An arginine on a strand of the target, UPF0235 protein DVB33_08995 from a Verrucomicrobiota bacterium, drew more of the starting minibinder's residues than any other part of the site. All structures and binding outcomes here came from prediction, and none from measurement.

Target sequence: MHDRKNHPSNDSSNGVTRPSLPPPAFITTQADGVTLAIKLQPRASKNEIGESLGCQLRVKVTAAPVDSAANEALLHLLAETLDHPRSKMELIRGHTARQKIVKIYGITAAAIAQRLVGE

Starting binder, 63 residues: SLKMEAYRVLDAYDAYVEERYGGEYDEEIMRAYLRVLAAGDDEEELRRELREFRRLFARFRRQ

The predicted pose of the binder on its target:
Amino acid sequence: MHDRKNHPSNDSSNGVTRPSLPPPAFITTQADGVTLAIKLQPRASKNEIGESLGCQLRVKVTAAPVDSAANEALLHLLAETLDHPRSKMELIRGHTARQKIVKIYGITAAAIAQRLVGE
Amino acid sequence: SLKMEAYRVLDAYDAYVEERYGGEYDEEIMRAYLRVLAAGDDEEELRRELREFRRLFARFRRQ
Repeated sequence: MHDRKNHPSNDSSNGVTRPSLPPPAFITTQADGVTLAIKLQPRASKNEIGESLGCQLRVKVTAAPVDSAANEALLHLLAETLDHPRSKMELIRGHTARQKIVKIYGITAAAIAQRLVGE
Repeated sequence: SLKMEAYRVLDAYDAYVEERYGGEYDEEIMRAYLRVLAAGDDEEELRRELREFRRLFARFRRQ
């Protein structure tokens, strides 16, 4: 509710200095959302967000990349890490591959970068 | 169709990178990749972005 972009304004969820840093290479703003370029690391001991590597965000999953369970684990982990609804996320490429593209609606690239880089 | 051709080209890139580089994308090519996806059904934009992606992919494979 509130407008100011404040919403921006400003609850603490807007915690980065937004204009001074370029977004990470794995994040791309689209007209109606943001995409993340993901590289899955399968057969990991647990599901967790890893580090960016080049233009991809590494994400560890316990399942094989071909498995729908891996896709759901990825989306659930992103939703939880970003504090953003799973229903606003869609896997758009790489359903059976380690290279995946996730599209997320209703969040800015800056907010994603804050959550994933700032820990 | 052009859209089907574009997706086939993106699939070829995905397979090439997966086989040779463990799925690591080049940043410049990844940006072009995403522009191809964002073009959607706009055939003129799709043709333009696909041409640029093919150019980048060809250069990358030369390495």

That arginine, target Arg93, formed salt bridges with binder Asp11 and Asp14, hydrogen-bonded to Tyr33 and lay against Leu10 and Leu37. The loop between binder helices 1 and 2 met target Lys39, Gln56 and Gln99, while helix 2 covered a patch including target Ala37, Cys55 and Ile101. Each trial changed several binder residues in the running best at once.

## Trial 1

Changing Asp11 to Trp, Asp14 to Tyr, Glu18 to Ala and Tyr33 to Glu was predicted to diminish binding greatly. The variant could not be placed reliably. Both aspartates and the tyrosine had bonded to target Arg93, and Glu18 to target Arg98, so lost charge pairing was a likely cause.

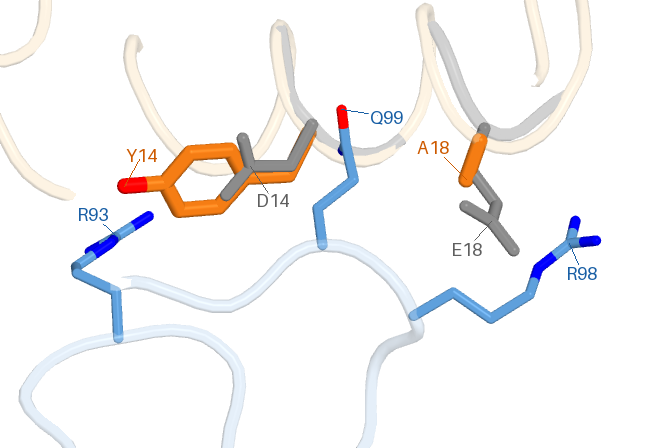
Asp14 to Tyr and Glu18 to Ala on the earlier pose near target Arg93, Arg98 and Gln99, with old side chains gray, new ones orange and target residues blue. These views use one predicted model apiece and draw its polar contacts as dashes; only those that persist from model to model count as bonds in the text.

## Trial 2

With Val17 to Leu, Glu18 to Phe, Tyr25 to Ile and Glu27 to Met, the design ranked far worse. Its position was uncertain. Phenylalanine could not keep the salt bridge to target Arg98, and branched isoleucine may have fitted poorly where the loop's tyrosine had rested on target Gln56 and Gln99.

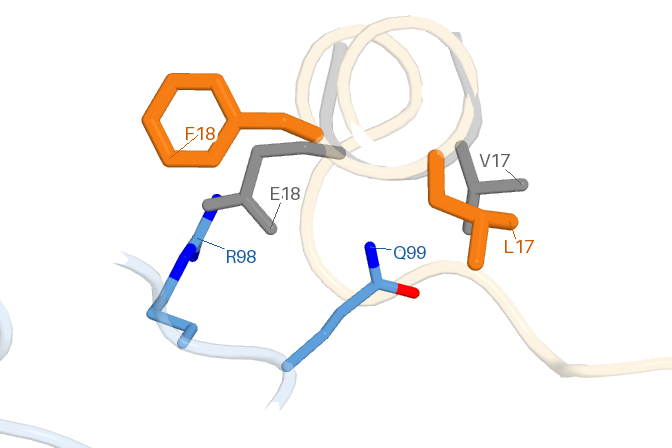
Glu18 to Phe and Val17 to Leu on the earlier pose, near target Arg98 and Gln99.

## Trial 3

Tyr7 to Glu, Tyr13 to Glu, Glu18 to Arg and Tyr21 to Pro were together predicted to boost binding greatly, and were carried forward. Position 18 gave up its salt bridge with target Arg98 and only grazed target Thr96. Position 7 still just brushed target Arg93, and positions 13 and 21 made no lasting contact.

Elsewhere, binder Glu24 gained packing and Tyr25 a backbone hydrogen bond with target Gln99, Glu27 settled on target Gly54, and Leu37 left target Arg93. Proline restricts the backbone and may have steadied the loop, but its effect was not isolated.

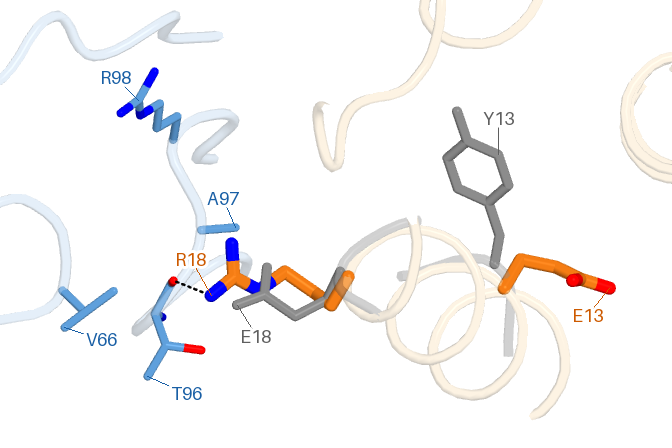
Glu18 to Arg and Tyr13 to Glu near target Thr96 and Arg98, with the old binder laid onto the new pose.

## Trial 4

Arg18 to Gly, Arg31 to Met, Leu34 to Val and Leu37 to Ala were expected to reduce affinity sharply. The binder shifted. Met31 lost target Cys55, Val34 moved from target Ala37 and Cys55 to Thr28 and Thr35, and Ala37 of the binder met target Arg93 instead of Ile101. The loop also lost its salt bridge to target Lys39 and its hydrogen bond to Gln99. The shorter side chains perhaps seated helix 2 differently.

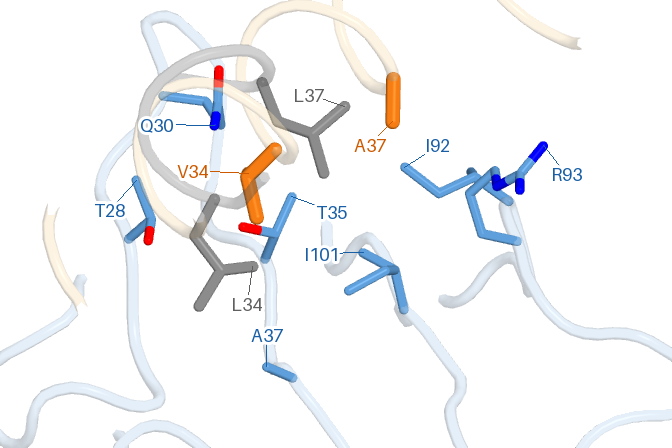
Leu34 to Val and Leu37 to Ala near target Thr28, Thr35, Ala37, Arg93 and Ile101.

## Trial 5

A variant with Pro21 to Tyr, Tyr25 to Phe, Met30 to Glu and Leu37 to His was far less likely to bind, by the model. No dependable arrangement emerged. Met30 had lain on target Cys55, Gln56 and Gln99, and Leu37 on target Ile101, where polar replacements were probably costly to bury.

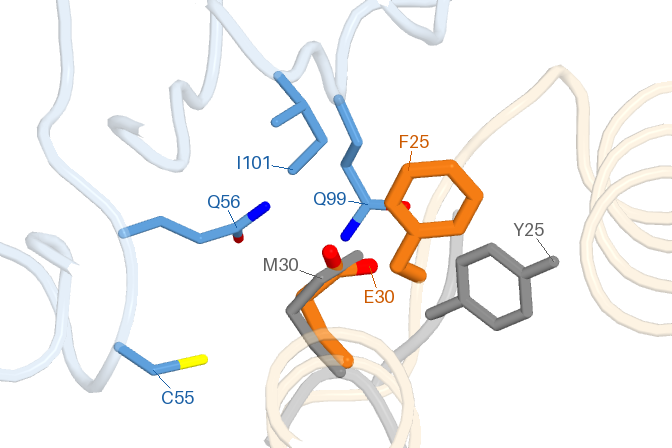
Met30 to Glu and Tyr25 to Phe on the earlier pose, near target Cys55, Gln56 and Gln99.

## Trial 6

After Asp14 to Glu, Arg18 to Lys, Leu37 to Ala and Ala38 to Leu, the design ranked worse. Glu14 kept the salt bridge to target Arg93, and Lys18 hydrogen-bonded to target Thr96. Leu38 gained packing on target Thr28, Thr35 and Ile101 and a backbone hydrogen bond with Gln30, while the shortened position 37 scarcely reached Ile101. Binder Glu24, Tyr25 and Met30 all lost contacts with target Gln99, which may have outweighed the gains.

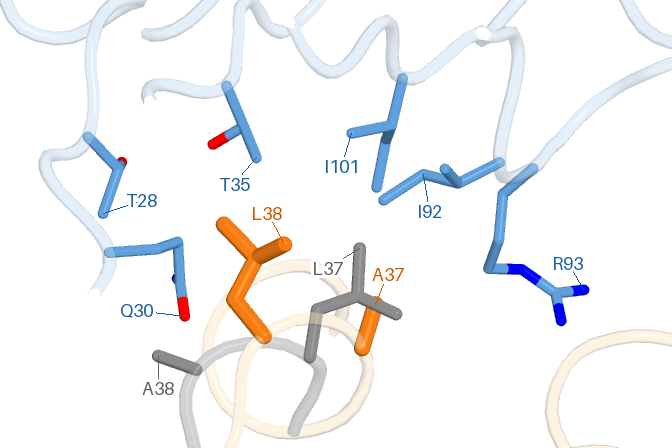
Ala38 to Leu and Leu37 to Ala near target Thr28, Gln30, Thr35 and Ile101, with the old binder laid onto the new pose.

## Trial 7

Asp11 to Ala, Arg18 to Asp, Met30 to Arg and Arg31 to Glu were predicted to diminish binding severely. The model settled on no clear placement. Alanine removed a salt-bridge partner of target Arg93, and both residues that had packed on target Cys55 changed charge, either of which could have contributed.

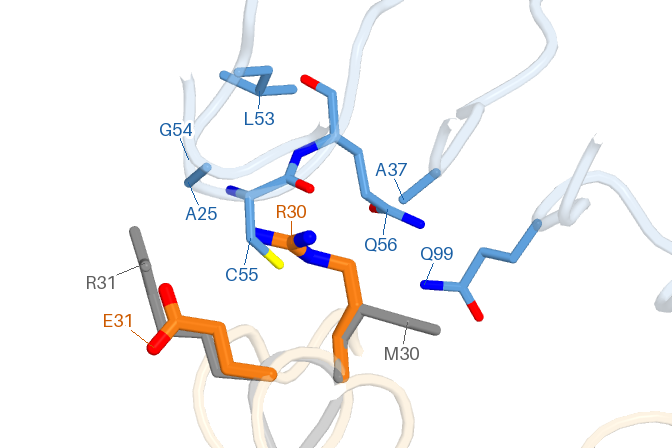
Met30 to Arg and Arg31 to Glu on the earlier pose, near target Cys55, Gln56 and Gln99.

## Trial 8

Met4 to Glu, Glu5 to Arg, Ile29 to Val and Leu34 to Ile were expected to enhance affinity, and this variant became the running best. Only position 34 touched the target steadily: isoleucine kept leucine's packing on target Ala37 and Cys55 and added Thr28. Its branched shape may have filled the patch better, though the other changes could have acted through the binder's fold.

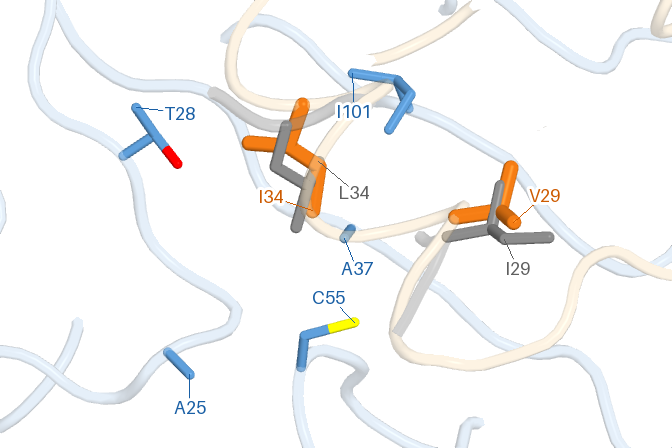
Leu34 to Ile and Ile29 to Val, with target Thr28, Ala37 and Cys55.

## Trial 9

The combination of Glu24 to Arg, Tyr25 to Phe, Glu27 to Gly and Met30 to Val ranked far worse. Docking was uncertain. Arginine put a positive charge where glutamate had paired with target Lys39, and valine probably lacked methionine's reach across target Cys55, Gln56 and Gln99.

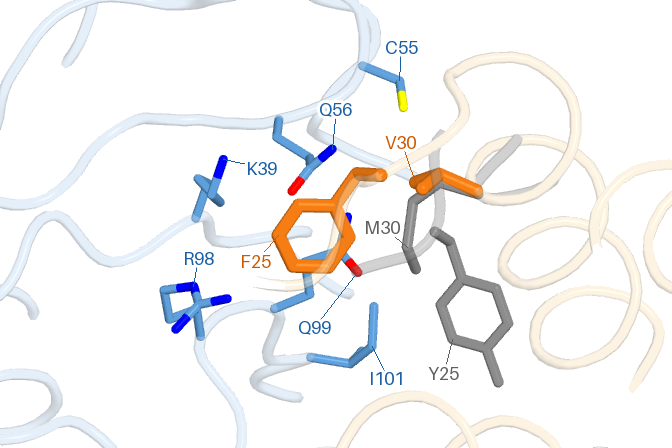
Met30 to Val and Tyr25 to Phe on the earlier pose, near target Cys55, Gln56 and Gln99.

## Trial 10

With Leu2 to Ile, Glu24 to Arg, Glu27 to Gly and Met30 to Leu, the design was predicted to bind much worse. It had no reliable orientation. Position 30 stayed hydrophobic, but the charge facing target Lys39 was again reversed. Glycine also removed the side chain near target Gly54 and may have loosened helix 2.

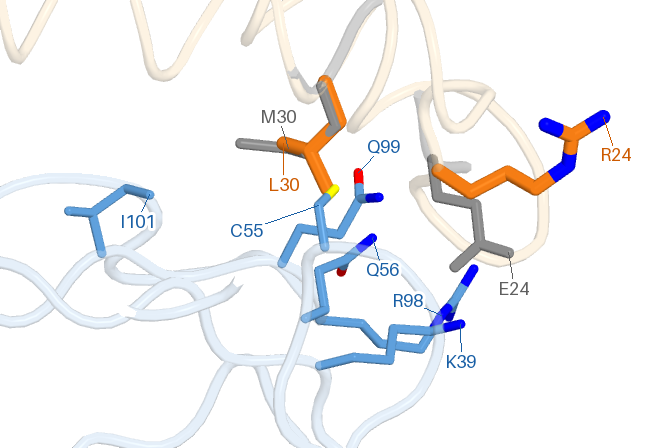
Met30 to Leu and Glu24 to Arg on the earlier pose, near target Lys39, Cys55 and Gln99.

## Trial 11

Glu13 to Phe, Val17 to Leu, Met30 to Asp and Ile34 to Glu left the design far less likely to bind, by the model. The complex was poorly defined. Positions 13 and 17 had made no steady contact, so the likelier cause was two acids replacing the nonpolar residues over target Ala37 and Cys55.

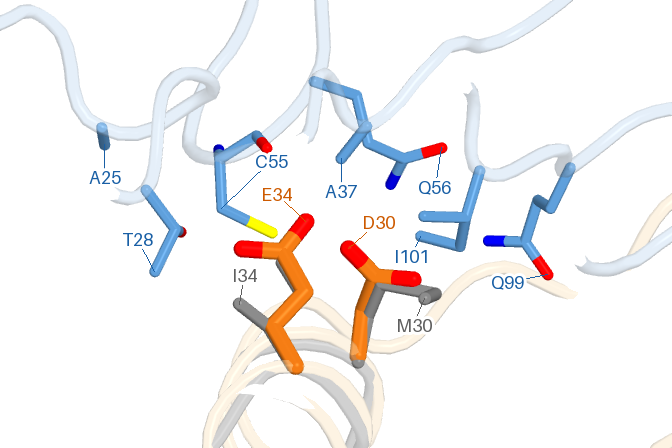
Ile34 to Glu and Met30 to Asp on the earlier pose, near target Thr28, Ala37 and Cys55.

## Trial 12

Affinity was expected to fall steeply with Asp11 to Glu, Tyr25 to Phe, Arg31 to Tyr and Ala38 to Arg. No trustworthy placement was found. The first two changes were conservative, while the others put bulky groups by target Cys55, Thr28 and Gln30. Crowding was possible, but the old contacts did not settle the cause.

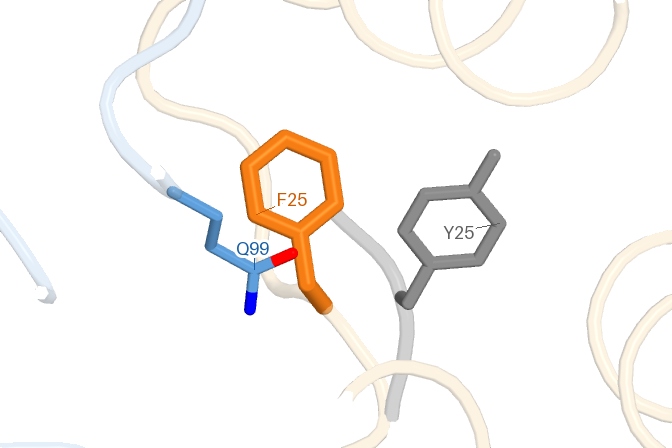
Tyr25 to Phe beside target Gln99.

## Trial 13

Changing Glu24 to Ala, Glu27 to Gly, Ile34 to Arg and Glu43 to Pro gave a design that ranked far worse. Its location on the target was unresolved. Alanine could not pair with target Lys39, and arginine probably suited the small, uncharged target Thr28, Ala37 and Cys55 poorly. Position 43, in helix 3, had lain outside the interface.

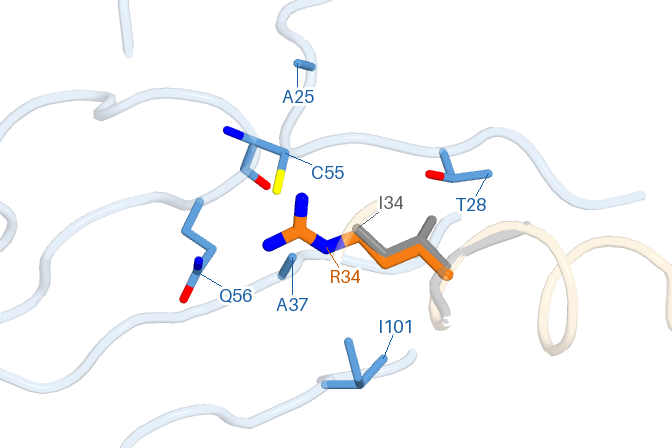
Ile34 to Arg on the earlier pose, near target Thr28, Ala37 and Cys55.

## Trial 14

Leu10 to Val, Arg18 to Gln, Glu27 to Tyr and Leu37 to Pro were predicted to diminish binding markedly. The model could not position this variant with confidence. Both leucines had packed on target Arg93, and Leu37 also on Ile101. Valine offered less reach, and proline may have broken helix 2.

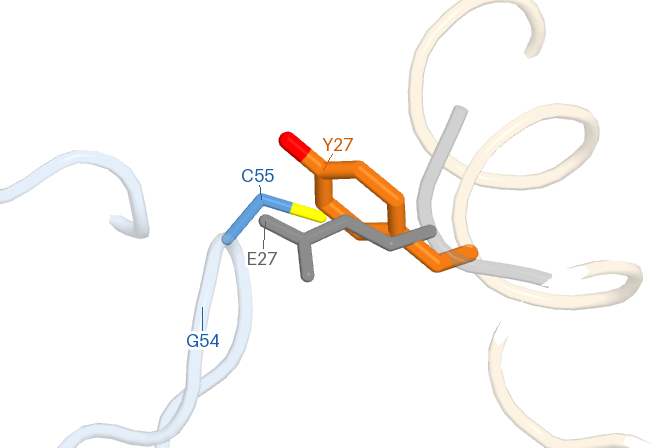
Glu27 to Tyr on the earlier pose, near target Gly54 and Cys55.

## Trial 15

A design carrying Leu10 to Trp, Asp11 to Glu, Gly23 to Ala and Tyr33 to Phe was predicted to bind far worse. Its fit remained uncertain. Three changes bordered target Arg93: phenylalanine lacked the hydroxyl for hydrogen bonding, glutamate lengthened a salt-bridge partner, and tryptophan may have crowded the arginine.

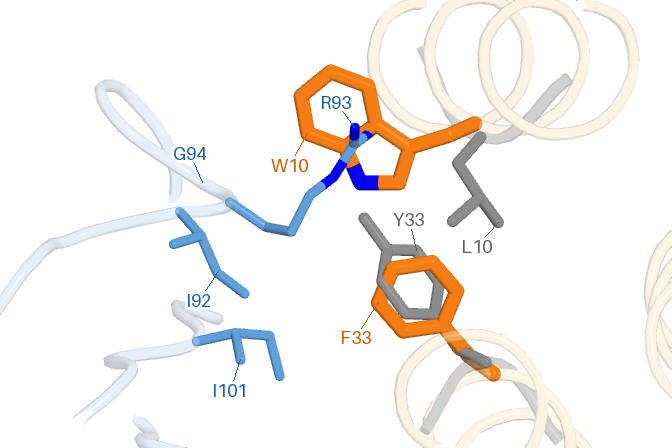
Leu10 to Trp and Tyr33 to Phe on the earlier pose, near target Arg93 and Ile101.

## Trial 16

Gly23 to Ile, Tyr25 to Arg, Glu27 to Ala and Ala38 to Leu were expected to reduce affinity greatly. No convincing complex resulted. Isoleucine may have strained a loop shape that glycine allowed, and arginine replaced the ring that had rested on target Gln99.

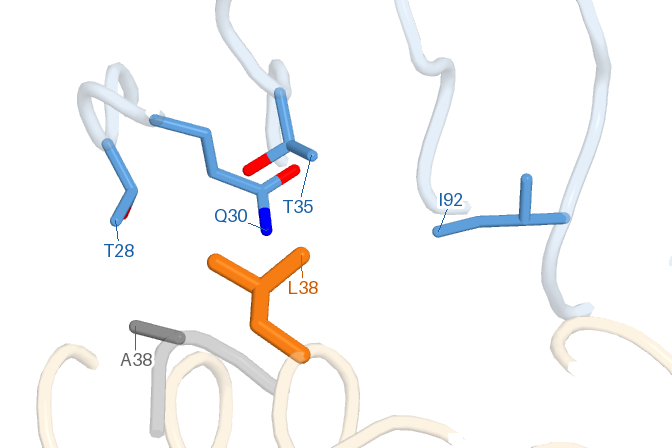
Ala38 to Leu near target Thr28, Gln30 and Thr35.

## Trial 17

With Arg18 to Glu, Glu24 to Arg, Met30 to Arg and Leu37 to His, binding was far less likely, by the model. The binder's placement was in doubt. Probable causes were a like charge facing target Lys39 and polar groups replacing the nonpolar packing on target Cys55 and Ile101.

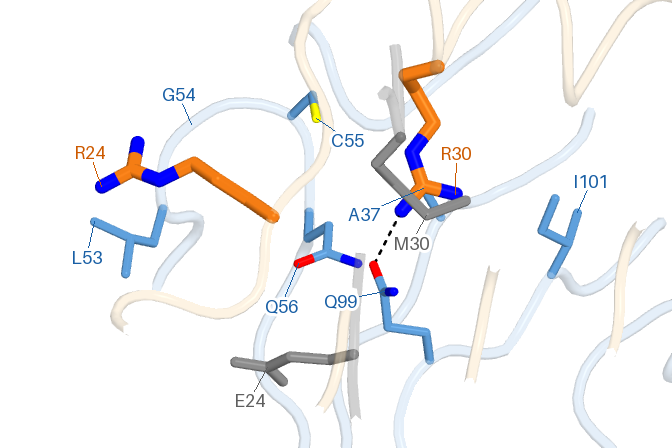
Met30 to Arg and Glu24 to Arg, with target Cys55, Gln56 and Gln99.

## The resulting design

The best design overall came from trial 8 and also carried the changes of trial 3. It ranked far better than the start, with a confidently predicted interface.

Final binder: SLKERAERVLDAEDAYVRERPGGEYDEEVMRAYIRVLAAGDDEEELRRELREFRRLFARFRRQ

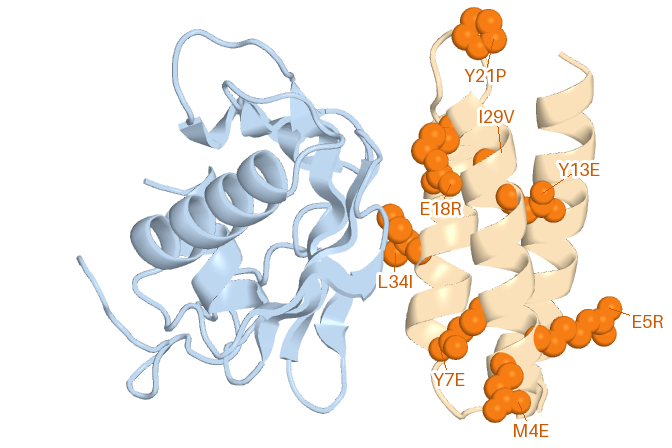
The final complex, with the target pale blue, the binder pale orange and side chains that differ from the start as orange spheres.

## What the predictions favored

No change was tested alone, so these preferences were inferred. The predictions favored surrounding target Arg93 with acids at binder positions 11 and 14, a hydrogen-bonding tyrosine at 33 and leucines at 10 and 37. In the loop, they favored Glu24 paired with target Lys39 and Tyr25 against target Gln99. Along helix 2, they favored nonpolar Met30, Ile34 and Leu37 over target Thr28, Ala37, Cys55 and Ile101, with Glu27 on target Gly54 and Arg31 on Cys55. A salt bridge to target Arg98 appeared dispensable.

The changes to avoid, by these predictions, were removing the acid at binder position 11 or 24, putting charged or polar residues at 30, 34 or 37, and shortening those side chains. Extra contacts at the edge of the site did not appear to make up for losing the hold on target Gln99.